The target was SFRICE_009552, from Obtectomera.

Target sequence: MSTICGDSIILNGRIQALQKSGPRAFSGPVEKVLKWHKALQDIGVFVFYEIIAKCVSVRPGESCAKNLVIRDDNGPAMQVVYYEIDFMLPELKVPSTVRVIGRMIAGTCRLQAFSVRPATGDDVATLQRRAAVAAHHVARLCKENGVSQ

Starting binder sequence: MSSSEEAYIKKGRRRMDMVEQFLEAISDSDDDDDDDLDDDIKRILIERLEKLRNILIAALDSGKLKNNSRLRARYRRVIAALEALIRRLKRR

Folding the sequences together gives this model.
């Protein structure tokens, strides 16, 4: 058994402080968000995802829900659930690029959205950079929590 | 109970089911500090939570829940939880 307790305690204190950071927000395309969710779902950090992707379908769901399908160009799709109780889904041109913010529904790859709007040119133009920043932070969280990507 | 009152109560119960599920997910976080949340996303979330809080207060003040004390109590608990979350998000 190793006795490097002094250095381990300092490093563990830093790890515990980082693990107790507030909710995280990560922006990216569908492909990256699905990968990050898979890596992060068992860590005790609540994550919001911002996704810029093409909405290719909007259909009524159960109860008061709308179910959207969003996808990357030449890439994966995912499902988004929007509950229209007090706030209606904006009218969307289908297909069109949208910005979605939400949380992943536990145990699924479906996103519960609390904000949906048409994407702006700036949303699209900056997404690659924002996703690279997010990927760096996800990799750090995974390393700090002993989770492989 | 009139059909208008019945519809209002039904909407209120659906609203509470959704909001409580959302709040439960957030409050199960082990976080004491929201510094890692993007300011833009934080602002959007706060705005949505404040609007929802105001809708719930208006529903209580309307008198339309007068005959449903369980739902009124549920609304008050959710309003308190929303206010606590909003305060937490605004801290800095």
């Amino acid at each position: 058994m190793s006795t490097i307790c002094g250095d381990s305690i300092i490093l563990n204190g830093r790890i515990q402080a980082l693990q107790k950071s507030g909710p995280r927000a990560f922006s990216g395309p569908v492909e990256k968000v699905l990968k990050w969710h898979k890596a992060l779902q068992d860590i005790g950090v609540f994550v919001f995802y911002e996704i810029i992707a093409k909405c290719v379908s909007v259909r009524p769901g159960e109860s008061c829900a709308k179910n959207l399908v969003i996808r990357d160009d030449n890439g994966p799709a995912m499902q988004v659930v929007y509950y229209e109780i007090d706030f209606m889904l904006p009218e969307l041109k289908v297909p069109s690029t949208v910005r979605v913010i939400g949380r992943m529904i536990a145990g699924t790859c479906r996103l519960q959205a609390f904000s949906v709007r048409p994407a702006t040119g700036d949303d699209v133009a900056t997404l690659q950079r924002r996703a690279a920043v997010a990927a760096h932070h996800v990799a750090r969280l995974c390393k700090e929590n002993g989770v492989s990507q | 109970m009139s059909s208008s009152e019945e519809a209002y109560i039904k909407k209120g119960r659906r609203r509470m089911d959704m909001v409580e599920q959302f709040l439960e997910a957030i409050s199960d976080s082990d976080d004491d500090d929201d510094d890692d949340l993007d300011d833009d996303i934080k602002r959007i979330l706060i705005e949505r939570l404040e609007k929802l809080r105001n809708i719930l207060i208006a529903a209580l003040d309307s008198g339309k829940l007068k005959n449903n004390s369980r739902l009124r109590a549920r609304y008050r608990r959710v309003i308190a939880a929303l206010e606590a979350l909003i305060r937490r998000l605004k801290r800095r």

All structures and outcomes described here are model predictions rather than experimental measurements.

## Trial 1: Asp36Asn

With Asp36Asn, the binder was predicted to bind less tightly than the starting design, the first reference. Asp36, in a binder loop, had formed a salt bridge with target Arg24. Asparagine still rested against that arginine in a shifted pose, but being neutral it lost the ion pair, which probably explained the decline.

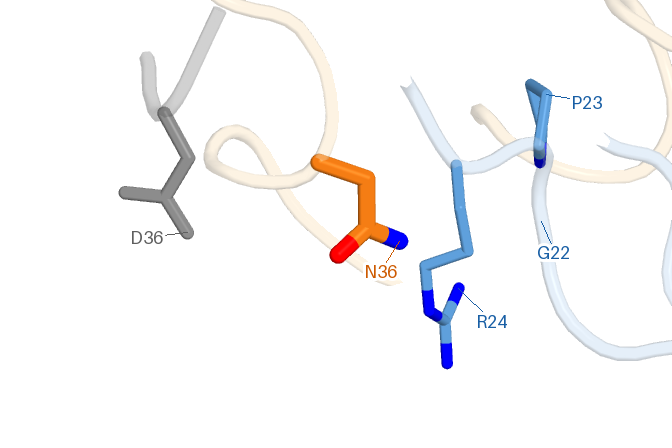
Asp36Asn near target Gly22, Pro23 and Arg24, with the old binder laid onto the new pose, the old side chain gray, the new one orange and target residues blue. Dashes in these pictures mark polar contacts in a single prediction; some don't hold up in repeat predictions, and the text doesn't count them.

## Trial 2: Lys11Met/Arg48Met/Ile55Tyr

In the calculations, Lys11Met/Arg48Met/Ile55Tyr was predicted to weaken binding. In the reference, Lys11 of helix 1 lay against target Ile85. On helix 2, Arg48 contacted target Phe87 and Phe114 and hydrogen-bonded to the latter's backbone, while Ile55 met target Asp86 and Phe87. Methionine could not supply that hydrogen bond, but the variant had no reliable pose and no single cause could be assigned.

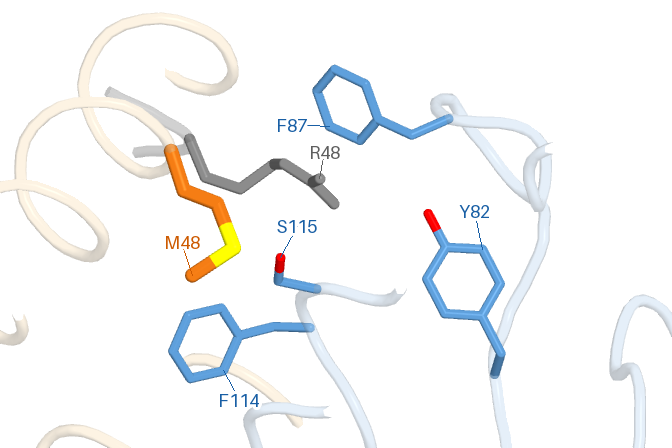
Arg48Met near target Tyr82, Phe87, Phe114 and Ser115, with the variant laid onto the earlier pose.

## Trial 3: Arg14Ala

Once Arg14Ala was made, the reference was outperformed in predicted binding. Arg14, on helix 1, had only grazed target Ser63 and Ile85, and alanine still brushed Ile85. The pose shifted and binder Phe22 gained contact with target Phe114, suggesting that removing a long, little-used side chain let the helix settle better. This variant became the reference.

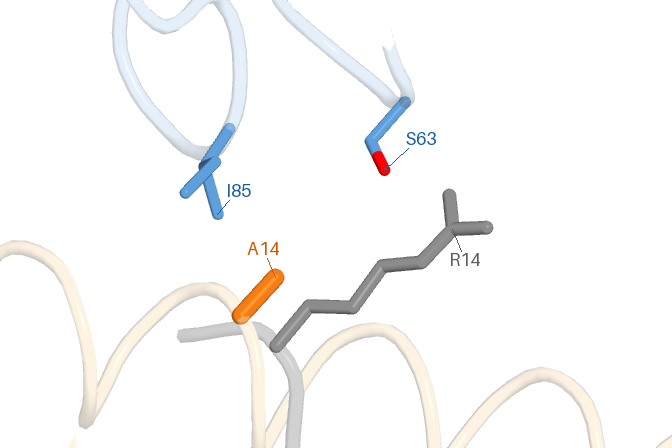
Arg14Ala beside target Ser63 and Ile85.

## Trial 4: Ala25Val

Modelling placed Ala25Val below the reference. Ala25, on helix 1, sat against target Phe46, and valine reached target Phe48 and Arg103 as well. However, the pose shifted: binder Lys11 lost its hydrogen bond to the backbone of target Ile85, binder Phe22 left target Arg103, and binder Asp36 left target Arg24. The extra bulk apparently cost more elsewhere than it gained locally.

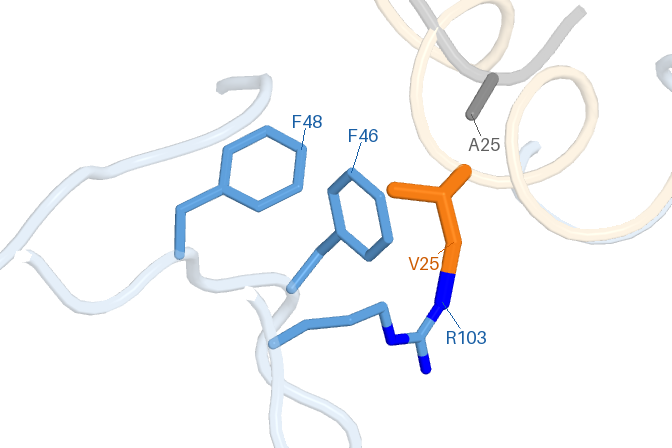
Ala25Val beside target Phe46, Phe48 and Arg103.

## Trial 5: Asp28Glu/Asp33Glu/Arg48Ile

With Asp28Glu/Asp33Glu/Arg48Ile, the binder was expected to bind far less tightly. In the binder loop, neither acid at position 28 made lasting contact, and Glu33 lost the salt bridge from Asp33 to target Arg24. In a different pose, Ile48 met target Phe48 and Ile101, giving up the arginine's contact with Phe87 and its hydrogen bond to Phe114. Either polar loss could have contributed.

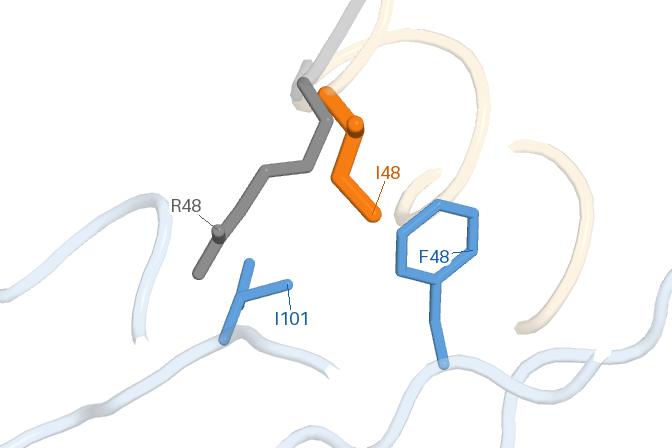
Arg48Ile near target Phe48 and Ile101, with the old binder laid onto the new pose.

## Trial 6: Gln21Lys/Asp28Ser/Ser29Asp

Gln21Lys/Asp28Ser/Ser29Asp was predicted to weaken binding greatly. Gln21, on helix 1, had lightly touched target Arg103, Ile105 and Gln112, whereas lysine brushed only Gln112. In the shifted pose, binder Ser28 gained contact with target Phe46, and Asp29 lost the serine's faint contacts with target Ser21, Gly22 and Pro23. These small changes did not explain so large a decline.

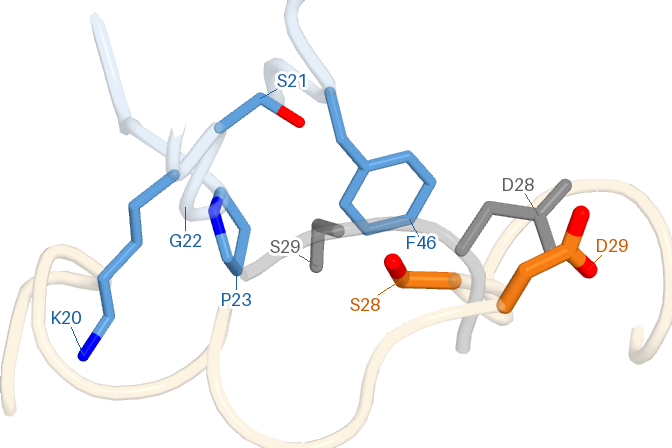
Asp28Ser/Ser29Asp near target Lys20, Ser21, Gly22, Pro23 and Phe46.

## Trial 7: Gln21Lys

Against Gln21Lys alone, the reference remained by far the better predicted binder. Of the glutamine's three neighbours on the target, Arg103, Ile105 and Gln112, lysine grazed only the arginine. A positive charge beside it may have been unfavorable in this design, although the contact was marginal. This substitution could have accounted for much of the preceding result.

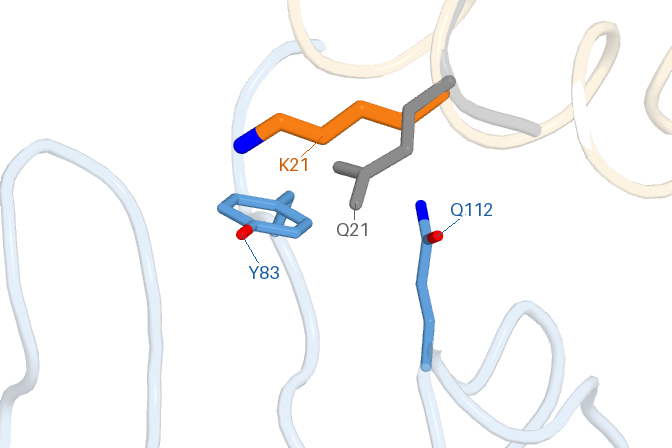
Gln21Lys near target Tyr83 and Gln112, with the old binder laid onto the new pose.

## Trial 8: Asp30Asn

The prediction for Asp30Asn fell far below the reference. Asp30, in the binder loop, had skimmed target Lys20 and Ser21, while asparagine lay against target Gln19. Binder Lys11 also lost its hydrogen bond to the backbone of target Ile85. Removing a negative charge near a target lysine may have mattered, though the contacts left the size of the effect unexplained.

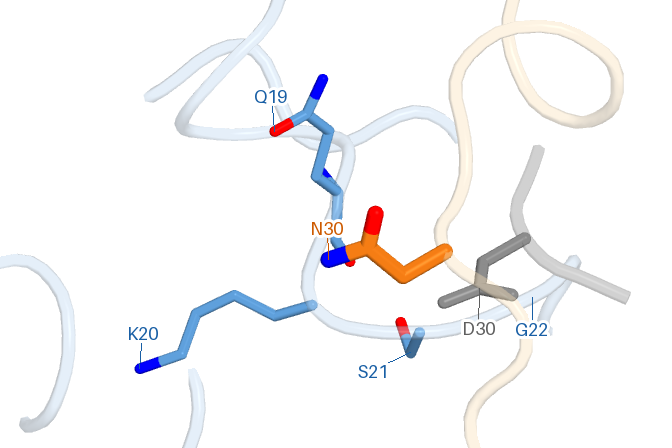
Asp30Asn near target Gln19, Lys20, Ser21 and Gly22.

## Trial 9: Ala25Arg

With Ala25Arg, modelled binding was much weaker, and no dependable pose emerged. A long, charged side chain had replaced the methyl group lying against target Phe46, in the neighbourhood of target Arg103. Together with the valine result, this suggested that binder position 25 had little room to spare.

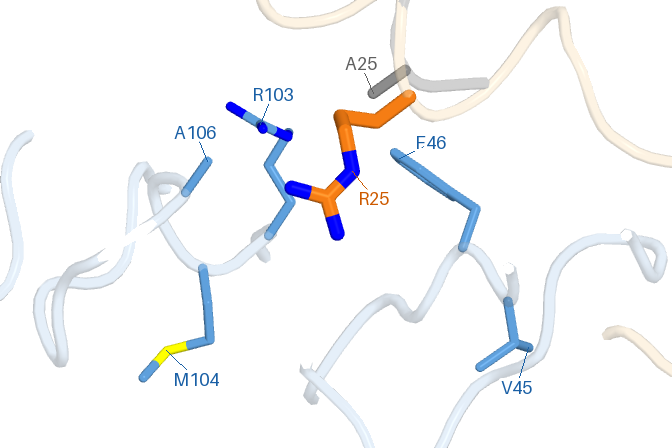
Ala25Arg near target Val45, Phe46, Arg103, Met104 and Ala106, with the variant laid onto the earlier pose.

## Trial 10: Lys11Ala/Leu37Arg/Leu52Ser

Lys11Ala/Leu37Arg/Leu52Ser was predicted to weaken binding sharply. Binder Ala11 still touched target Ile85 but lacked the lysine's hydrogen bond, and Ser52, on helix 2, lost light contacts with target Asp86 and Phe87. Leu37, in the binder loop, had covered target Ala25 and Phe48. In a different pose, Arg37 paired with target Glu50 but approached the like charges of target Arg99 and Arg130. Lost hydrophobic contact and repulsion were plausible, unseparated causes.

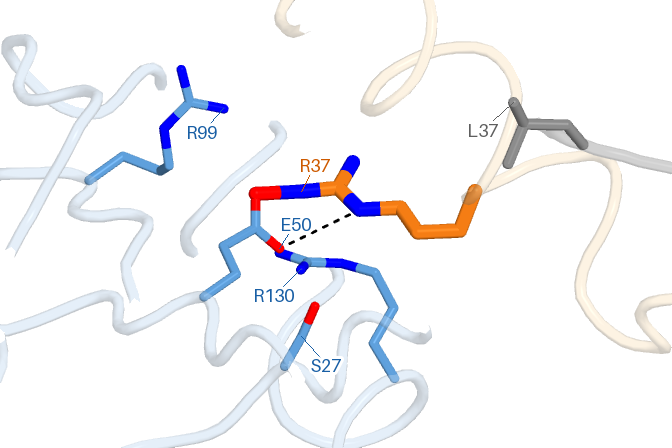
Leu37Arg near target Ser27, Glu50, Arg99 and Arg130, with the old binder laid onto the new pose.

## Trial 11: Ile44Leu/Leu52Arg/Arg88Phe

When Ile44Leu/Leu52Arg/Arg88Phe was introduced, the reference stayed far ahead in predicted binding. On helix 2, Leu44 kept the isoleucine's contact with target Phe114, and Arg52 pressed closer to target Asp86 and Phe87, forming a salt bridge with Asp86. On helix 3, Phe88 met target Gln19 instead of grazing Pro23. Binder Arg77 reached target Asp7, while binder Phe22 left target Arg103. These changes, mostly gains, did not explain the outcome.

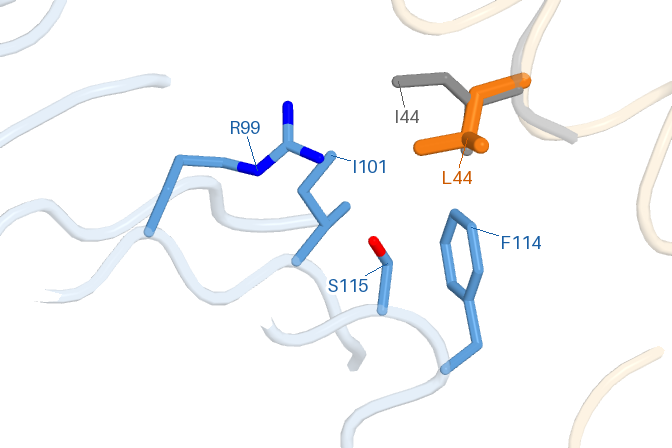
Ile44Leu near target Arg99, Ile101, Phe114 and Ser115, with the old binder laid onto the new pose.

## Trial 12: Ile44His

Modelling put Ile44His far below the reference and could not place the binder with confidence. Binder Ile44 had offered a branched hydrocarbon surface to target Phe114. The flat, more polar imidazole of histidine was probably a poor replacement in both shape and chemistry.

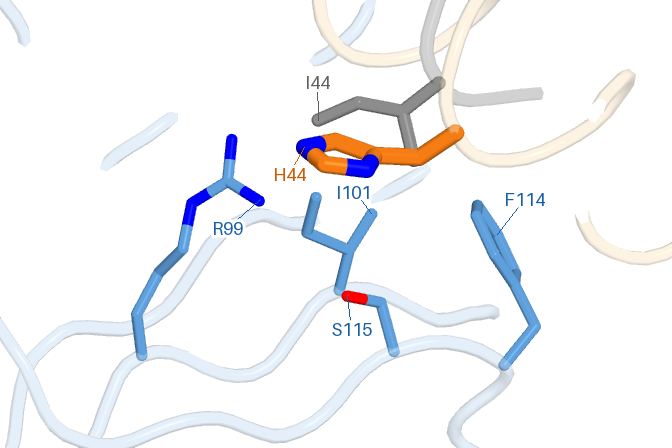
Ile44His near target Arg99, Ile101, Phe114 and Ser115.

## Trial 13: Asp33Trp

With Asp33Trp, the binder was predicted to bind more tightly. This loop position exchanged a salt bridge to target Arg24 for packing against target Phe46 and Phe48, an aromatic patch well suited to an indole ring. As the pose shifted, binder Asp36 reached target Gly22, and binder Arg48 gained contact with target Tyr82 and a salt bridge with Asp86. These gains apparently outweighed binder Lys11 leaving target Ile85 and binder Arg15 losing its salt bridge with target Asp86. The variant, carrying Arg14Ala/Asp33Trp, became the reference.

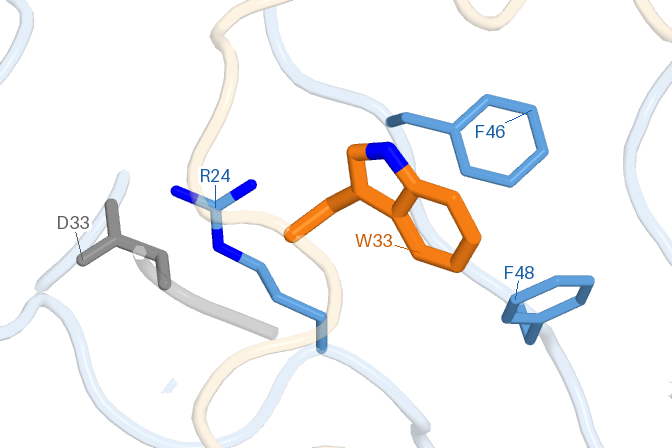
Asp33Trp near target Arg24, Phe46 and Phe48, with the old binder laid onto the new pose.

## Trial 14: Leu37Ile

Leu37Ile was predicted to weaken binding. Both side chains at this binder loop position lay against target Phe48, so the contacts gave no explanation. Isoleucine branches closer to the backbone and may have fitted the loop or the aromatic ring less well.

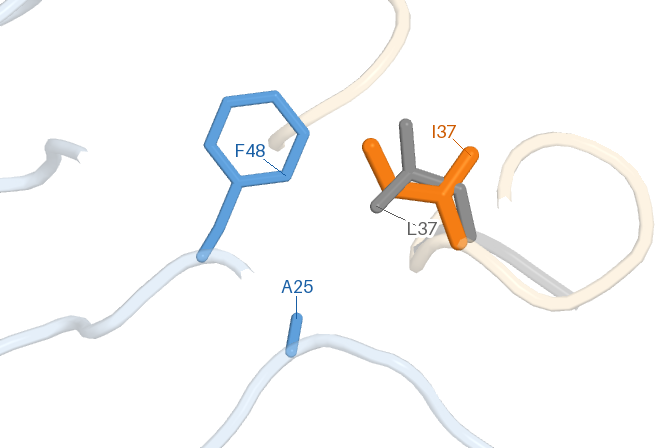
Leu37Ile beside target Ala25 and Phe48.

## Trial 15: Arg15His

After Arg15His, the reference was roughly matched in predicted binding. Histidine, on helix 1, preserved the arginine's contact with target Ile85 and added one with target Cys64. Since Arg15 had already lost its salt bridge, its charge was probably dispensable. The reference was retained.

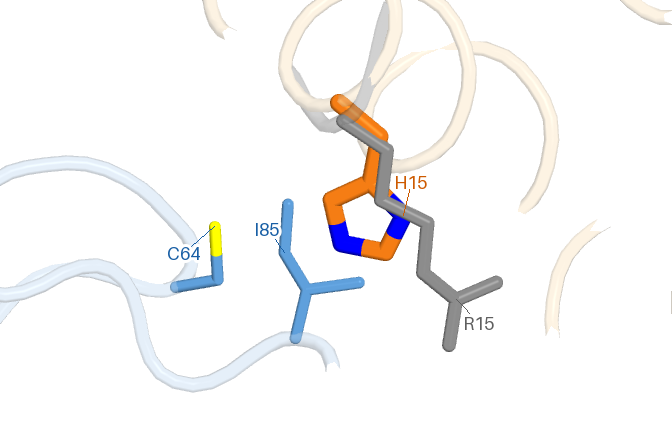
Arg15His beside target Cys64 and Ile85.

## Trial 16: Arg15His/Gln21Lys/Asp36Asn

The prediction for Arg15His/Gln21Lys/Asp36Asn stood far above the reference. Binder His15 lay against target Ile85 and now hydrogen-bonded to its backbone. Lys21 lost the glutamine's faint contact with target Arg103, and Asn36 stayed against target Gly22 without the aspartate's backbone hydrogen bond. Binder Met18 gained target Cys64, and binder Phe22 gained target Ile85 and Phe114, while binder Ala25 and Ile26 left target Phe46.

No single substitution could take the credit. Alone, Arg15His had been neutral, and the other two had been unfavorable in earlier designs. Context offered a possible explanation, since binder Asp36 no longer had a salt bridge to lose and Lys21 now stayed clear of the target. All three were carried forward in the new reference.

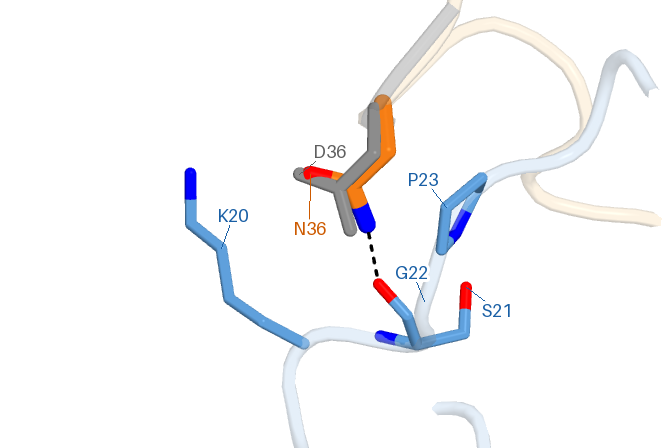
Asp36Asn near target Lys20, Ser21, Gly22 and Pro23.

## Trial 17: Ile55Lys

With Ile55Lys, the binder was expected to bind less tightly. Ile55, on helix 2, had rested against target Asp86. Lysine instead hydrogen-bonded to the backbone of target Ile85, without forming a salt bridge to the aspartate. A bond from so flexible a side chain may not have repaid the lost packing.

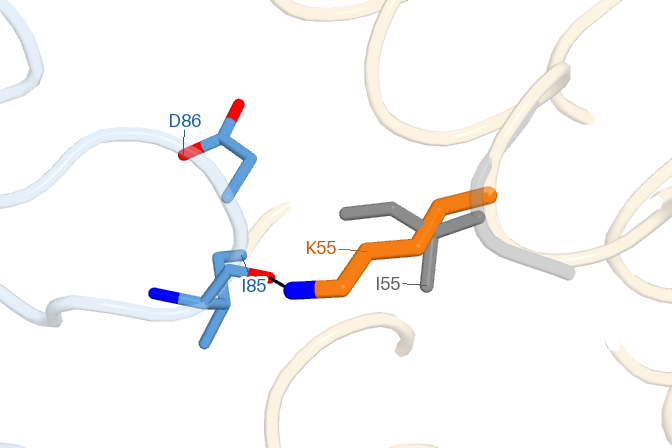
Ile55Lys beside target Ile85 and Asp86.

## Trial 18: Trp33Asp

Trp33Asp, which restored the original loop residue, was predicted to weaken binding. Aspartate touched target Phe46 but no longer Phe48. Binder Asp31 lost its salt bridge with target Arg24 and its hydrogen bond to the Phe46 backbone. Binder Met18 moved from target Ile85 toward Glu62 and Ser63, while binder Val19 picked up Ile85. Tryptophan thus seemed both to cover the aromatic patch and to position its neighbours.

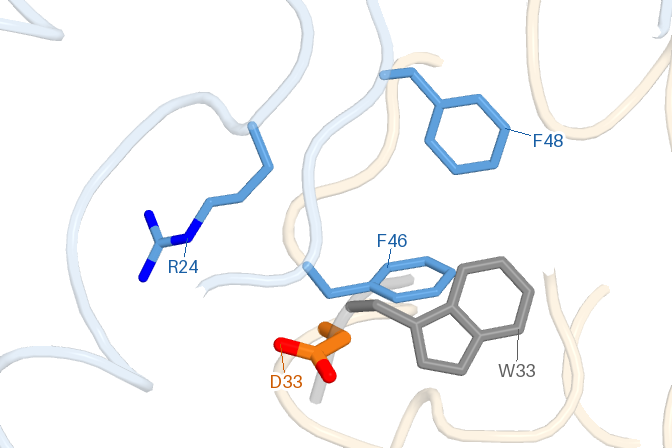
Trp33Asp beside target Arg24, Phe46 and Phe48.

## The final design

The best design came from trial 16 and carried Arg14Ala/Arg15His/Gln21Lys/Asp33Trp/Asp36Asn. It had a confidently modelled interface and far better predicted binding than the start.

Final binder sequence: MSSSEEAYIKKGRAHMDMVEKFLEAISDSDDDWDDNLDDDIKRILIERLEKLRNILIAALDSGKLKNNSRLRARYRRVIAALEALIRRLKRR

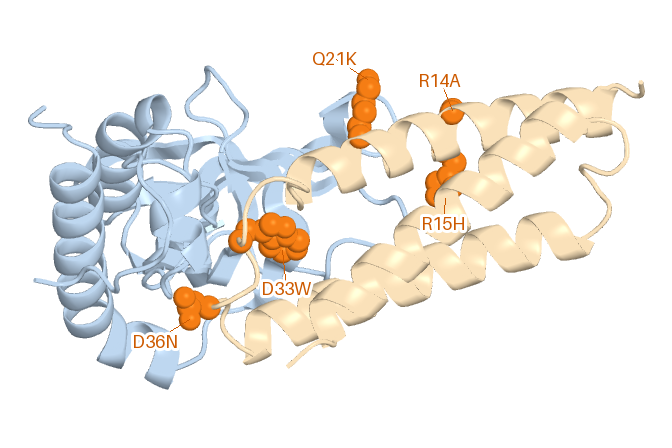
The final complex, with the target pale blue, the binder pale orange and the side chains that differ from the start as orange spheres.

## What the target wanted

The predictions favored hydrophobic cover for the target's strand residues Phe48, Ile101 and Phe114, supplied by binder Phe22, Ile26, Leu37, Ile41, Ile44 and Leu45. They also favored a large aromatic residue at binder position 33, spanning target Phe46 and Phe48.

At the target loop from Ile85 to Phe87, the favored design combined packing by binder Met18, Leu52 and Ile55 with polar anchors. Binder His15 hydrogen-bonded to the Ile85 backbone, and binder Arg48 linked Asp86 with the Phe114 backbone, although Arg48 was never replaced alone. Binder Asp31 and Asp40 paired with target Arg24 and Arg99, respectively.

Small side chains were preferred at binder positions 14 and 25. The changes to avoid were added bulk at binder position 25, histidine at 44, isoleucine at 37, lysine at 55 and, in the design tested, loss of the acid at 30. Binder Lys21 and Asn36 were favored only in combination with His15 in the Trp33 design, and added contacts alone did not ensure better predicted binding.